# A nanobody against a Thermotogae anti-anti-sigma factor, mutation by mutation

The starting design was a 119-residue nanobody (VHH) that sat across helix, strand and loop residues of its target, the anti-anti-sigma regulatory factor (antagonist of anti-sigma factor) from Thermotogae. The structures were predicted, and every binding verdict was computed from them rather than measured.

Target sequence: MFEFKKANDEIGVISLVKRARITGEMSANFRKWQETVDLKSCSTVIVDGNNIEFIDSMGIAALISIYKTVSAKGSDLILVNLSEEIKKLLNTLRLDRLFIIKNCSVVEAIKDLC

Starting nanobody: DVQLVESGGGLVQAGGSLRLSCAASGFTFDDYKEYWGRQAPGKGREWVSGINLILDTIYYADSVKGRFTISRDNAKNTLYLQMNNLKPEDTALYYCARRDFGFNGKKYWGQGTQVTVSS

Co-folded model of the target and the binder:
Amino acid sequence: MFEFKKANDEIGVISLVKRARITGEMSANFRKWQETVDLKSCSTVIVDGNNIEFIDSMGIAALISIYKTVSAKGSDLILVNLSEEIKKLLNTLRLDRLFIIKNCSVVEAIKDLC
Amino acid sequence: DVQLVESGGGLVQAGGSLRLSCAASGFTFDDYKEYWGRQAPGKGREWVSGINLILDTIYYADSVKGRFTISRDNAKNTLYLQMNNLKPEDTALYYCARRDFGFNGKKYWGQGTQVTVSS
């Protein structure tokens, strides 16, 4: 369900393979899965929200965990392709202050074009 | 407009010390992090040390822990890097950078200041 791909030696991309809601067991699975990913080797981690239909509090906690991991290494966590609903949720929770959120494609974010 | 200007580089013998400064001007956004990076001849860029101003936390690369100290003078809007016990491997162009958080947060760099450590 979840995928991690290195775009190059410095940039890793987290994405969903297909459209899904990150709720219940899926959010617990996301949290467990991200712990297995070598985030520490990346200077930038991009989370592609293209297939994320919704995310619950445990899924958000997983994003915060990713944020903490990358921050300890001086890396950036960038969220792209988020739906307006998810962006509003993050703003309501005041989490938009912790993340870098961009309205651009993964390719544009990798090239720092947005 | 906005500007980051490094200073304090130079030539120093191994075991010596230097203090780098990065003066920032023109910025008005409050949610950001600042950091020092370096680029050695023939190598890629390496993150060195940073301050996350939202979390009020300081981070160091393993290669510089215990030798380098990052600090900030808020009144002068200036970031510092105190570099002690310098090694030839520390030879690089040192640059400061700033990353704004939030929607469409931008990244800014200075031009860099050269540090050369002789054996």

Positions are numbered sequentially along each chain, not by an antibody scheme.

In the binder's CDR3, G102 and N104 made backbone-to-backbone hydrogen bonds around target I101, and the backbone of G105 bonded to target K102. Binder F101 lay against target L98, F99 and I100, while binder K33 and R99 formed salt bridges with target D76. Binder W47, N52, L55 and Y59 covered the target's stretch from Y67 to G74, and binder D31 paired with target R97.

Each round mutated the best design so far, the current lead, and was judged against it.

## CDR1 and the CDR3 tip

Round 1 changed D to N at position 31 and F to Y at position 103. Honestly, the double mutant looked like an improvement in the predictions, and it became the current lead. Binder N31 still rested against target R97, with a hydrogen bond replacing the salt bridge. Binder Y103 kept the old ring's contacts with target K87, D96 and I101, though binder G102 lost its backbone bond to target D96. A hydroxyl plausibly suited that partly charged patch, but neither mutation could be credited alone.

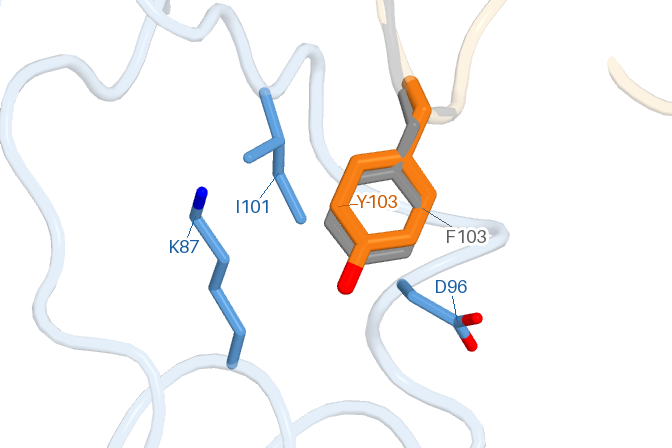
F to Y at position 103 beside target K87, D96 and I101, with the old side chain gray, the new one orange and target residues blue. Here and below, any dashes link polar atoms that lie close in one sampled model; only those that persist from model to model count as bonds in the text.

Round 2 changed D to N at position 30. The binder bearing this mutation was predicted to perform like the current lead, which stayed in place. Neither residue made lasting contact with the target, so the charge here probably mattered little.

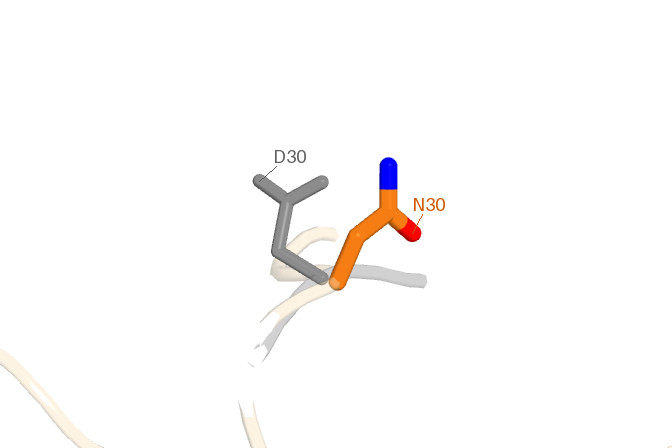
D to N at position 30, with no target residue near enough to draw.

## CDR2 and the flanks of CDR3

Round 3 evaluated Y to F at position 59 with G to Y at position 105. This binder was predicted to bind far more weakly than the current lead. Binder Y59 had lain against target S71 and A72, and the G105 backbone had bonded to target K102, but the mutant could not be placed reliably. A large ring replacing glycine may have disturbed CDR3, although the missing hydroxyl at position 59 could also have contributed.

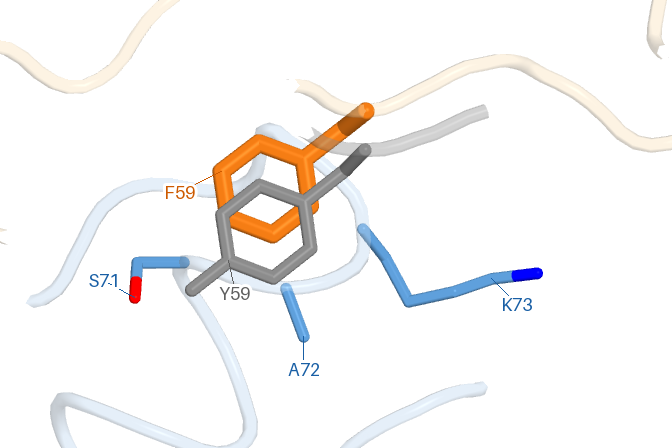
Y to F at position 59, with target S71, A72 and K73.

Round 4 changed D to E at position 100. What this did, basically, was leave predicted binding as it was, so the aspartate stayed. Both acids only grazed target I100, and the extra methylene found no new partner.

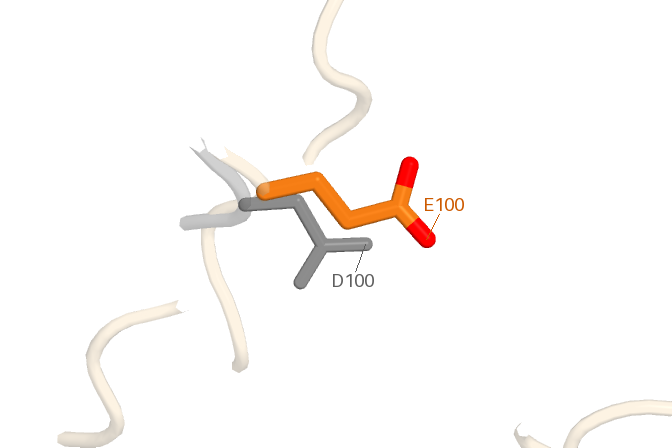
D to E at position 100, with no target residue within drawing range.

Round 5 changed I to V at position 54. Modeling suggested that the binder gained a great deal of affinity, and this variant became the current lead. Valine touched target L98 just as isoleucine had. The differences appeared in CDR3, where binder G102 regained its backbone bond to target D96 and binder Y103 gained a hydrogen bond to target N91. One reading is that trimming a methyl group kept the hydrophobic contact while letting the neighboring loop settle more comfortably.

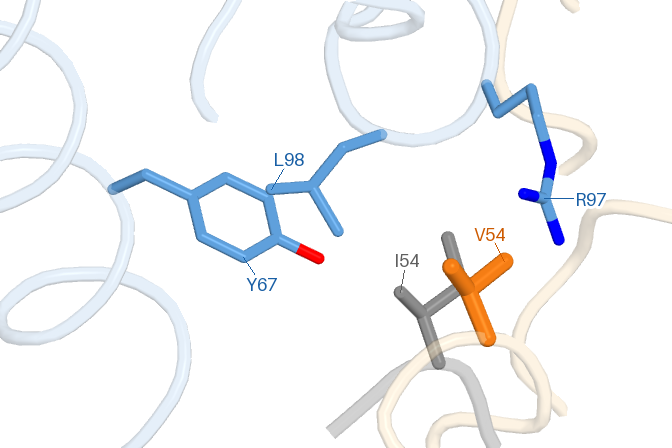
I to V at position 54, with target Y67, R97 and L98.

## CDR3 along the target strand

Round 6 changed D to G at position 56 and F to L at position 101. Frankly, this mutant looked like a big step backward in the predictions. Position 56 had no stable target contact either way. Binder F101 had touched target L98 and I100, whereas leucine reached only I100.

Binder V54 also came off target L98, and the bonds from binder G102 and Y103 to target D96 and N91 disappeared. A new hydrogen bond from binder N31 to the backbone of target R97 evidently did not compensate.

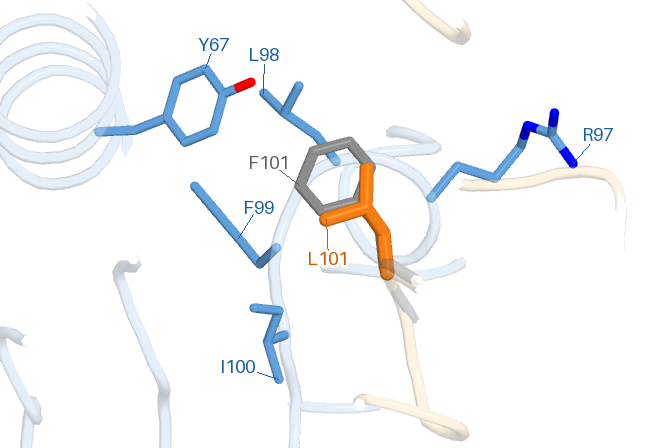
F to L at position 101, with target Y67, R97, L98, F99 and I100.

Round 7 made F to L at position 101 alone. The binder bearing it fell far short of the current lead in predicted binding. Leucine again held target I100 without L98, and binder G102 lost its bond to target D96. This mutation was therefore enough for a large loss without any change at position 56. Both side chains are hydrophobic, so the size and flat shape of the ring probably mattered.

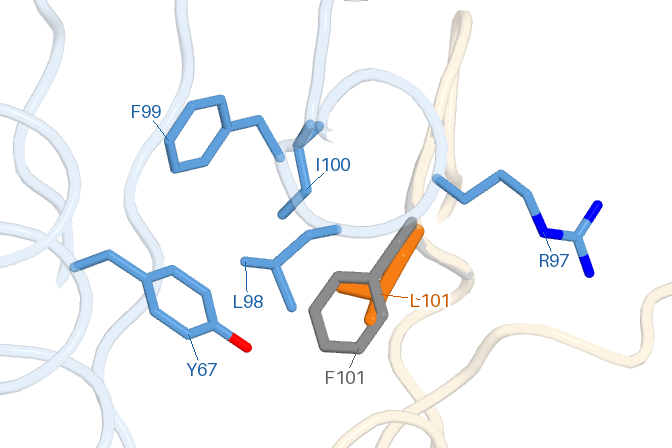
F to L at position 101, shown among target Y67 and R97 through I100.

Round 8 evaluated N to G at position 31 with Y to T at position 103. Computed binding was far weaker than the current lead's. Glycine only brushed target R97, where asparagine had packed against it. Threonine gave up the tyrosine's packing on target K87 and I101 and its bond to N91, leaving glancing contacts with target D96, I101 and N103. Both mutations removed contact surface, a likely cause, but their shares could not be separated.

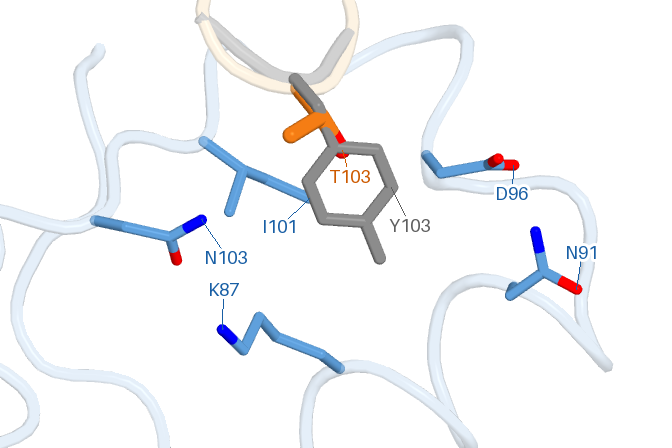
Y to T at position 103, with target K87, N91, D96, I101 and N103.

Round 9 repeated D to E at position 100, now on the lead carrying V54. What it did this time was reduce predicted binding. Either residue still only skimmed target I100, so the contacts did not explain the drop. A mutation that was neutral in one background did not stay neutral in a very similar one.

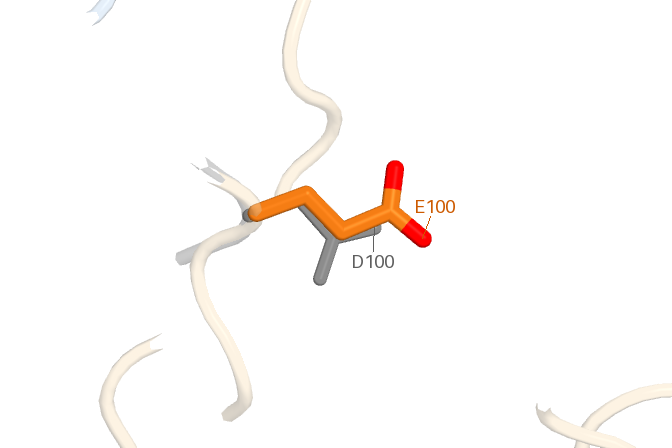
D to E at position 100, with no target residue close enough to appear.

Round 10 combined F to L at position 101 with K to E at position 106. Modeling suggested that the binder lost much of its affinity. Position 106 had no steady partner before or after, and here leucine kept both target L98 and I100. However, binder G102, Y103 and N104 lost their hydrogen bonds to target D96, N91 and I101, respectively. The charge reversal may have contributed, but the phenylalanine may also have helped position the loop, beyond simply touching L98.

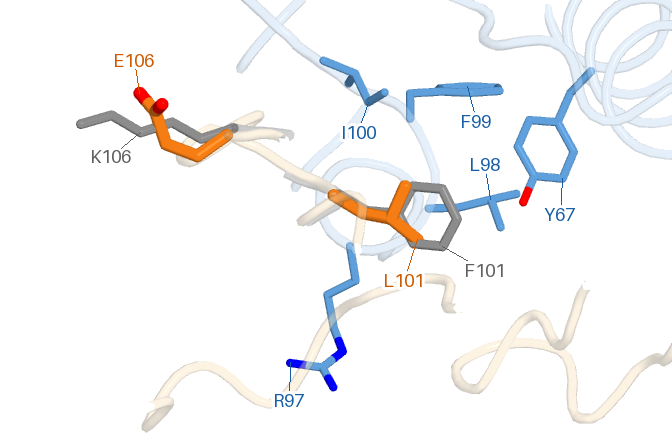
F to L at position 101 and K to E at position 106, with target Y67 and R97 through I100.

Round 11 changed Y to I at position 103 and G to V at position 105. Honestly, the modeled mutant looked like a major step backward. Isoleucine retained target I101 but lost K87 and N91, while valine preserved the backbone bond to target K102. Binder F101 even added contacts with target R97 and F99. Losing the tyrosine's reach could explain the result, as could the strain of β-branched residues in this loop.

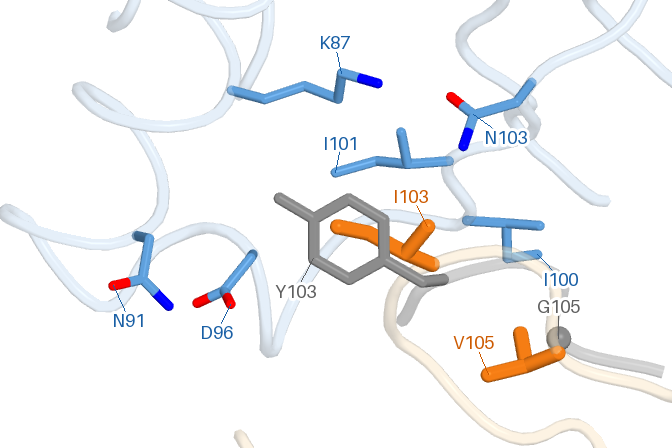
Y to I at position 103 and G to V at position 105, with target K87, N91, D96, I100, I101 and N103.

## CDR1 and the surface around target R97

Round 12 changed E to M at position 34. The binder bearing it was predicted to underperform the current lead by a wide margin. Binder E34 had no persistent target contact, yet the mutant had no trustworthy binding pose. Direct contacts could not account for that; perhaps the glutamate supported the nanobody's own loop arrangement.

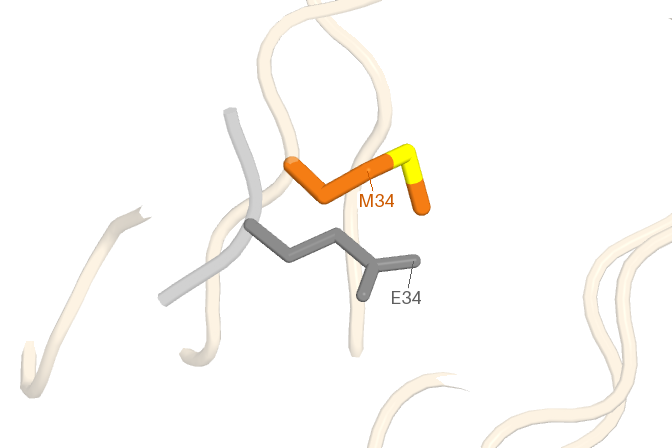
E to M at position 34, with no target residue near enough to show.

Round 13 evaluated E to M at position 34 together with F to L at position 101. This binder was expected to bind far more weakly than the current lead. A pose did emerge, with methionine making no stable target contact. Binder L101 touched target R97 as well as L98 and I100, while binder V54 lost target L98. Each mutation had been costly alone, and neither rescued the other.

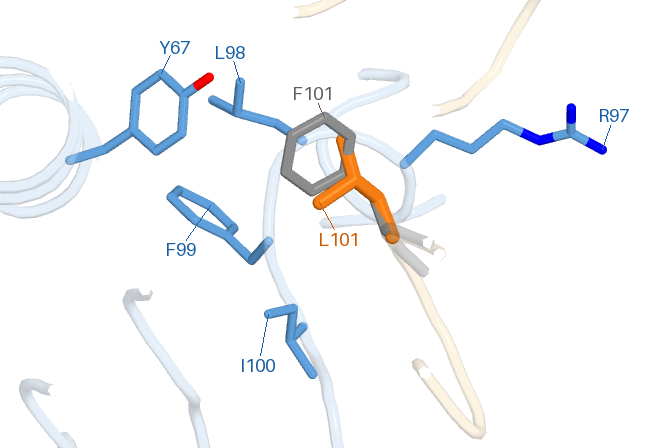
F to L at position 101, alongside target Y67, R97, L98, F99 and I100.

Round 14 changed N to E at position 31. What that did, basically, was cut predicted binding sharply. Glutamate kept the packing against target R97 and added a salt bridge, while binder Y103 lost its bond to target N91. An acid facing an arginine looks attractive, but surface salt bridges often fail to repay the cost of shedding water. That reading also fit round 1, where the improved design had lost an acid here.

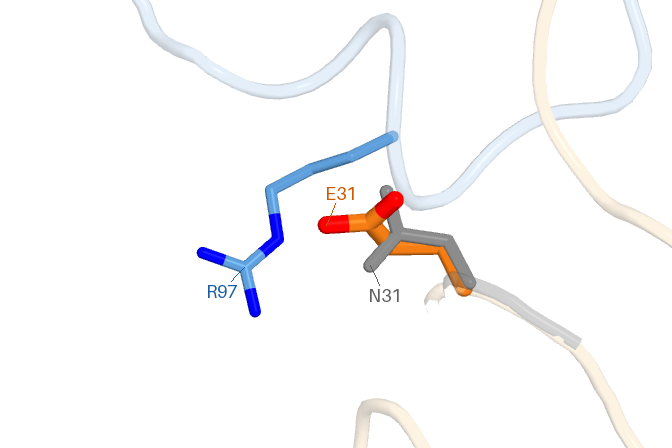
N to E at position 31, with target R97.

## Around the target's Y67 helix and neighboring R97

Round 15 changed L to Y at position 55 and G to N at position 105. Modeling pointed to a large loss of affinity. Binder L55 had nestled against target Y67 and L98, and binder G105 had bonded to target K102, but the mutant's placement was too uncertain to read new contacts. Crowding at position 55 and lost glycine flexibility were both plausible causes.

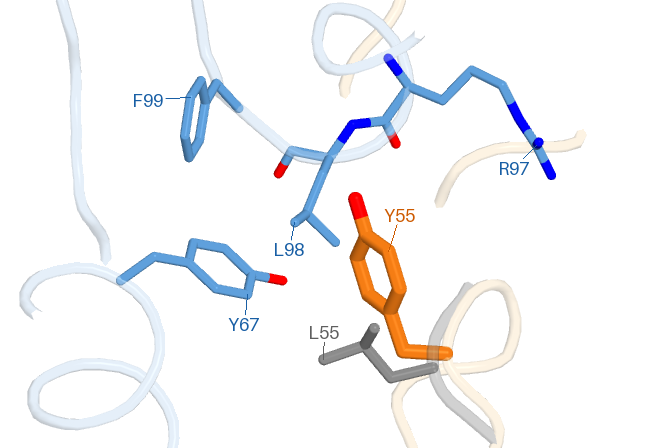
L to Y at position 55, overlaid on the earlier design's pose, with target Y67, R97, L98 and F99.

Round 16 changed N to D at position 52. In the predictions this one looked like a wash, and it was not kept. Aspartate retained the hydrogen bond to target Y67, packed against that ring and added a bond to target S71. Binder V54 picked up target Y67, and binder L55 moved from target L98 to K68. Binder N31 traded packing on target R97 for a bond to its backbone, and binder G102 lost its bond to target D96. The gains and losses apparently canceled.

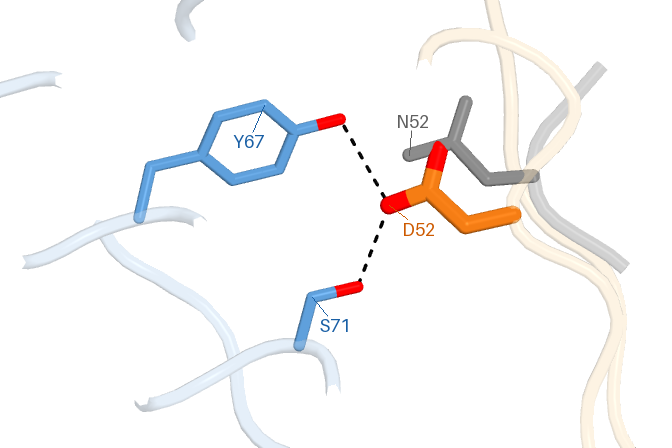
N to D at position 52, with target Y67 and S71.

Round 17 changed N to W at position 31. The binder bearing tryptophan roughly matched the current lead in predicted binding, so asparagine stayed. Both side chains leaned on target R97, suggesting room for a large neutral residue. The bond from binder Y103 to target N91 vanished here too, so its loss alone was unlikely to explain round 14.

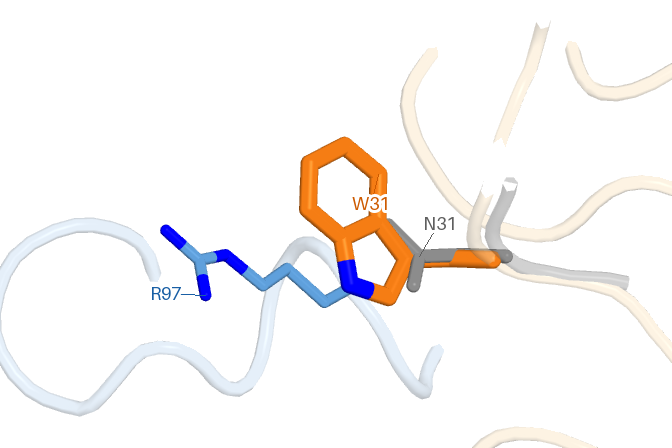
N to W at position 31, with target R97.

Round 18 evaluated Y to N at position 59 with F to W at position 101. Predicted binding was far weaker than the current lead's. The old rings had covered target S71 and A72, and target L98 and I100, respectively, and no dependable pose emerged for their replacements. Asparagine may have been too small or tryptophan too bulky, but neither was tested alone.

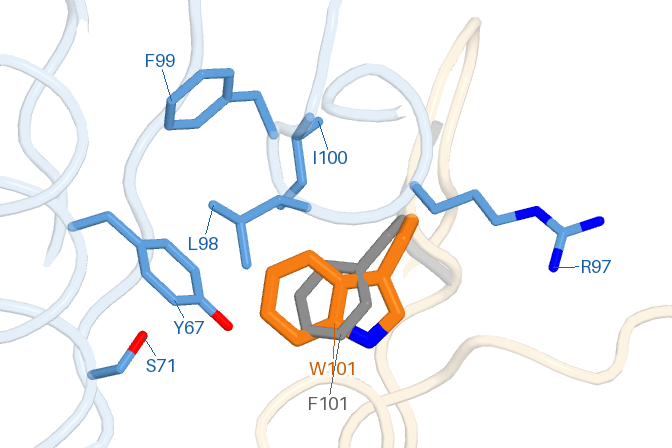
F to W at position 101, with target Y67, S71 and R97 through I100.

## The whole interface

The best design overall came from round 5 and carried D to N at position 31, I to V at position 54 and F to Y at position 103. It was predicted to bind far better than the start, with a confidently modeled interface.

Final nanobody: DVQLVESGGGLVQAGGSLRLSCAASGFTFDNYKEYWGRQAPGKGREWVSGINLVLDTIYYADSVKGRFTISRDNAKNTLYLQMNNLKPEDTALYYCARRDFGYNGKKYWGQGTQVTVSS

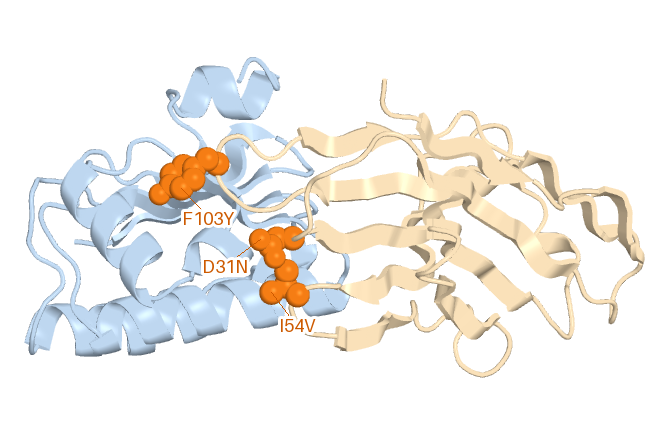
The final complex, with the target pale blue, the binder pale orange and the side chains that differ from the start as orange spheres.

The predictions favored a CDR3 whose backbone, through G102 and N104, paired with the target around I101. Binder K33, R99 and K107 supplied positive charge around target D76, and binder W47 covered target K73 and G74, although none of these positions was varied.

Among the side chains tested, the clearest preferences were for phenylalanine at binder position 101, over target L98 and I100, and valine rather than isoleucine at 54, also against L98. A neutral residue suited position 31 beside target R97, and either asparagine or aspartate served at 52 beside target Y67. Tyrosine at 103 and 59, leucine at 55 and glycine at 105 also looked worth keeping, though that evidence came only from paired mutations.

The predictions argued against leucine at binder position 101, glutamate at 31 despite its salt bridge, and methionine at 34 despite that position's lack of steady target contact. Glutamate at 100 was neutral at best. Overall, they favored aromatic rings on a well-seated CDR3, with compact hydrophobic side chains beside it in CDR2.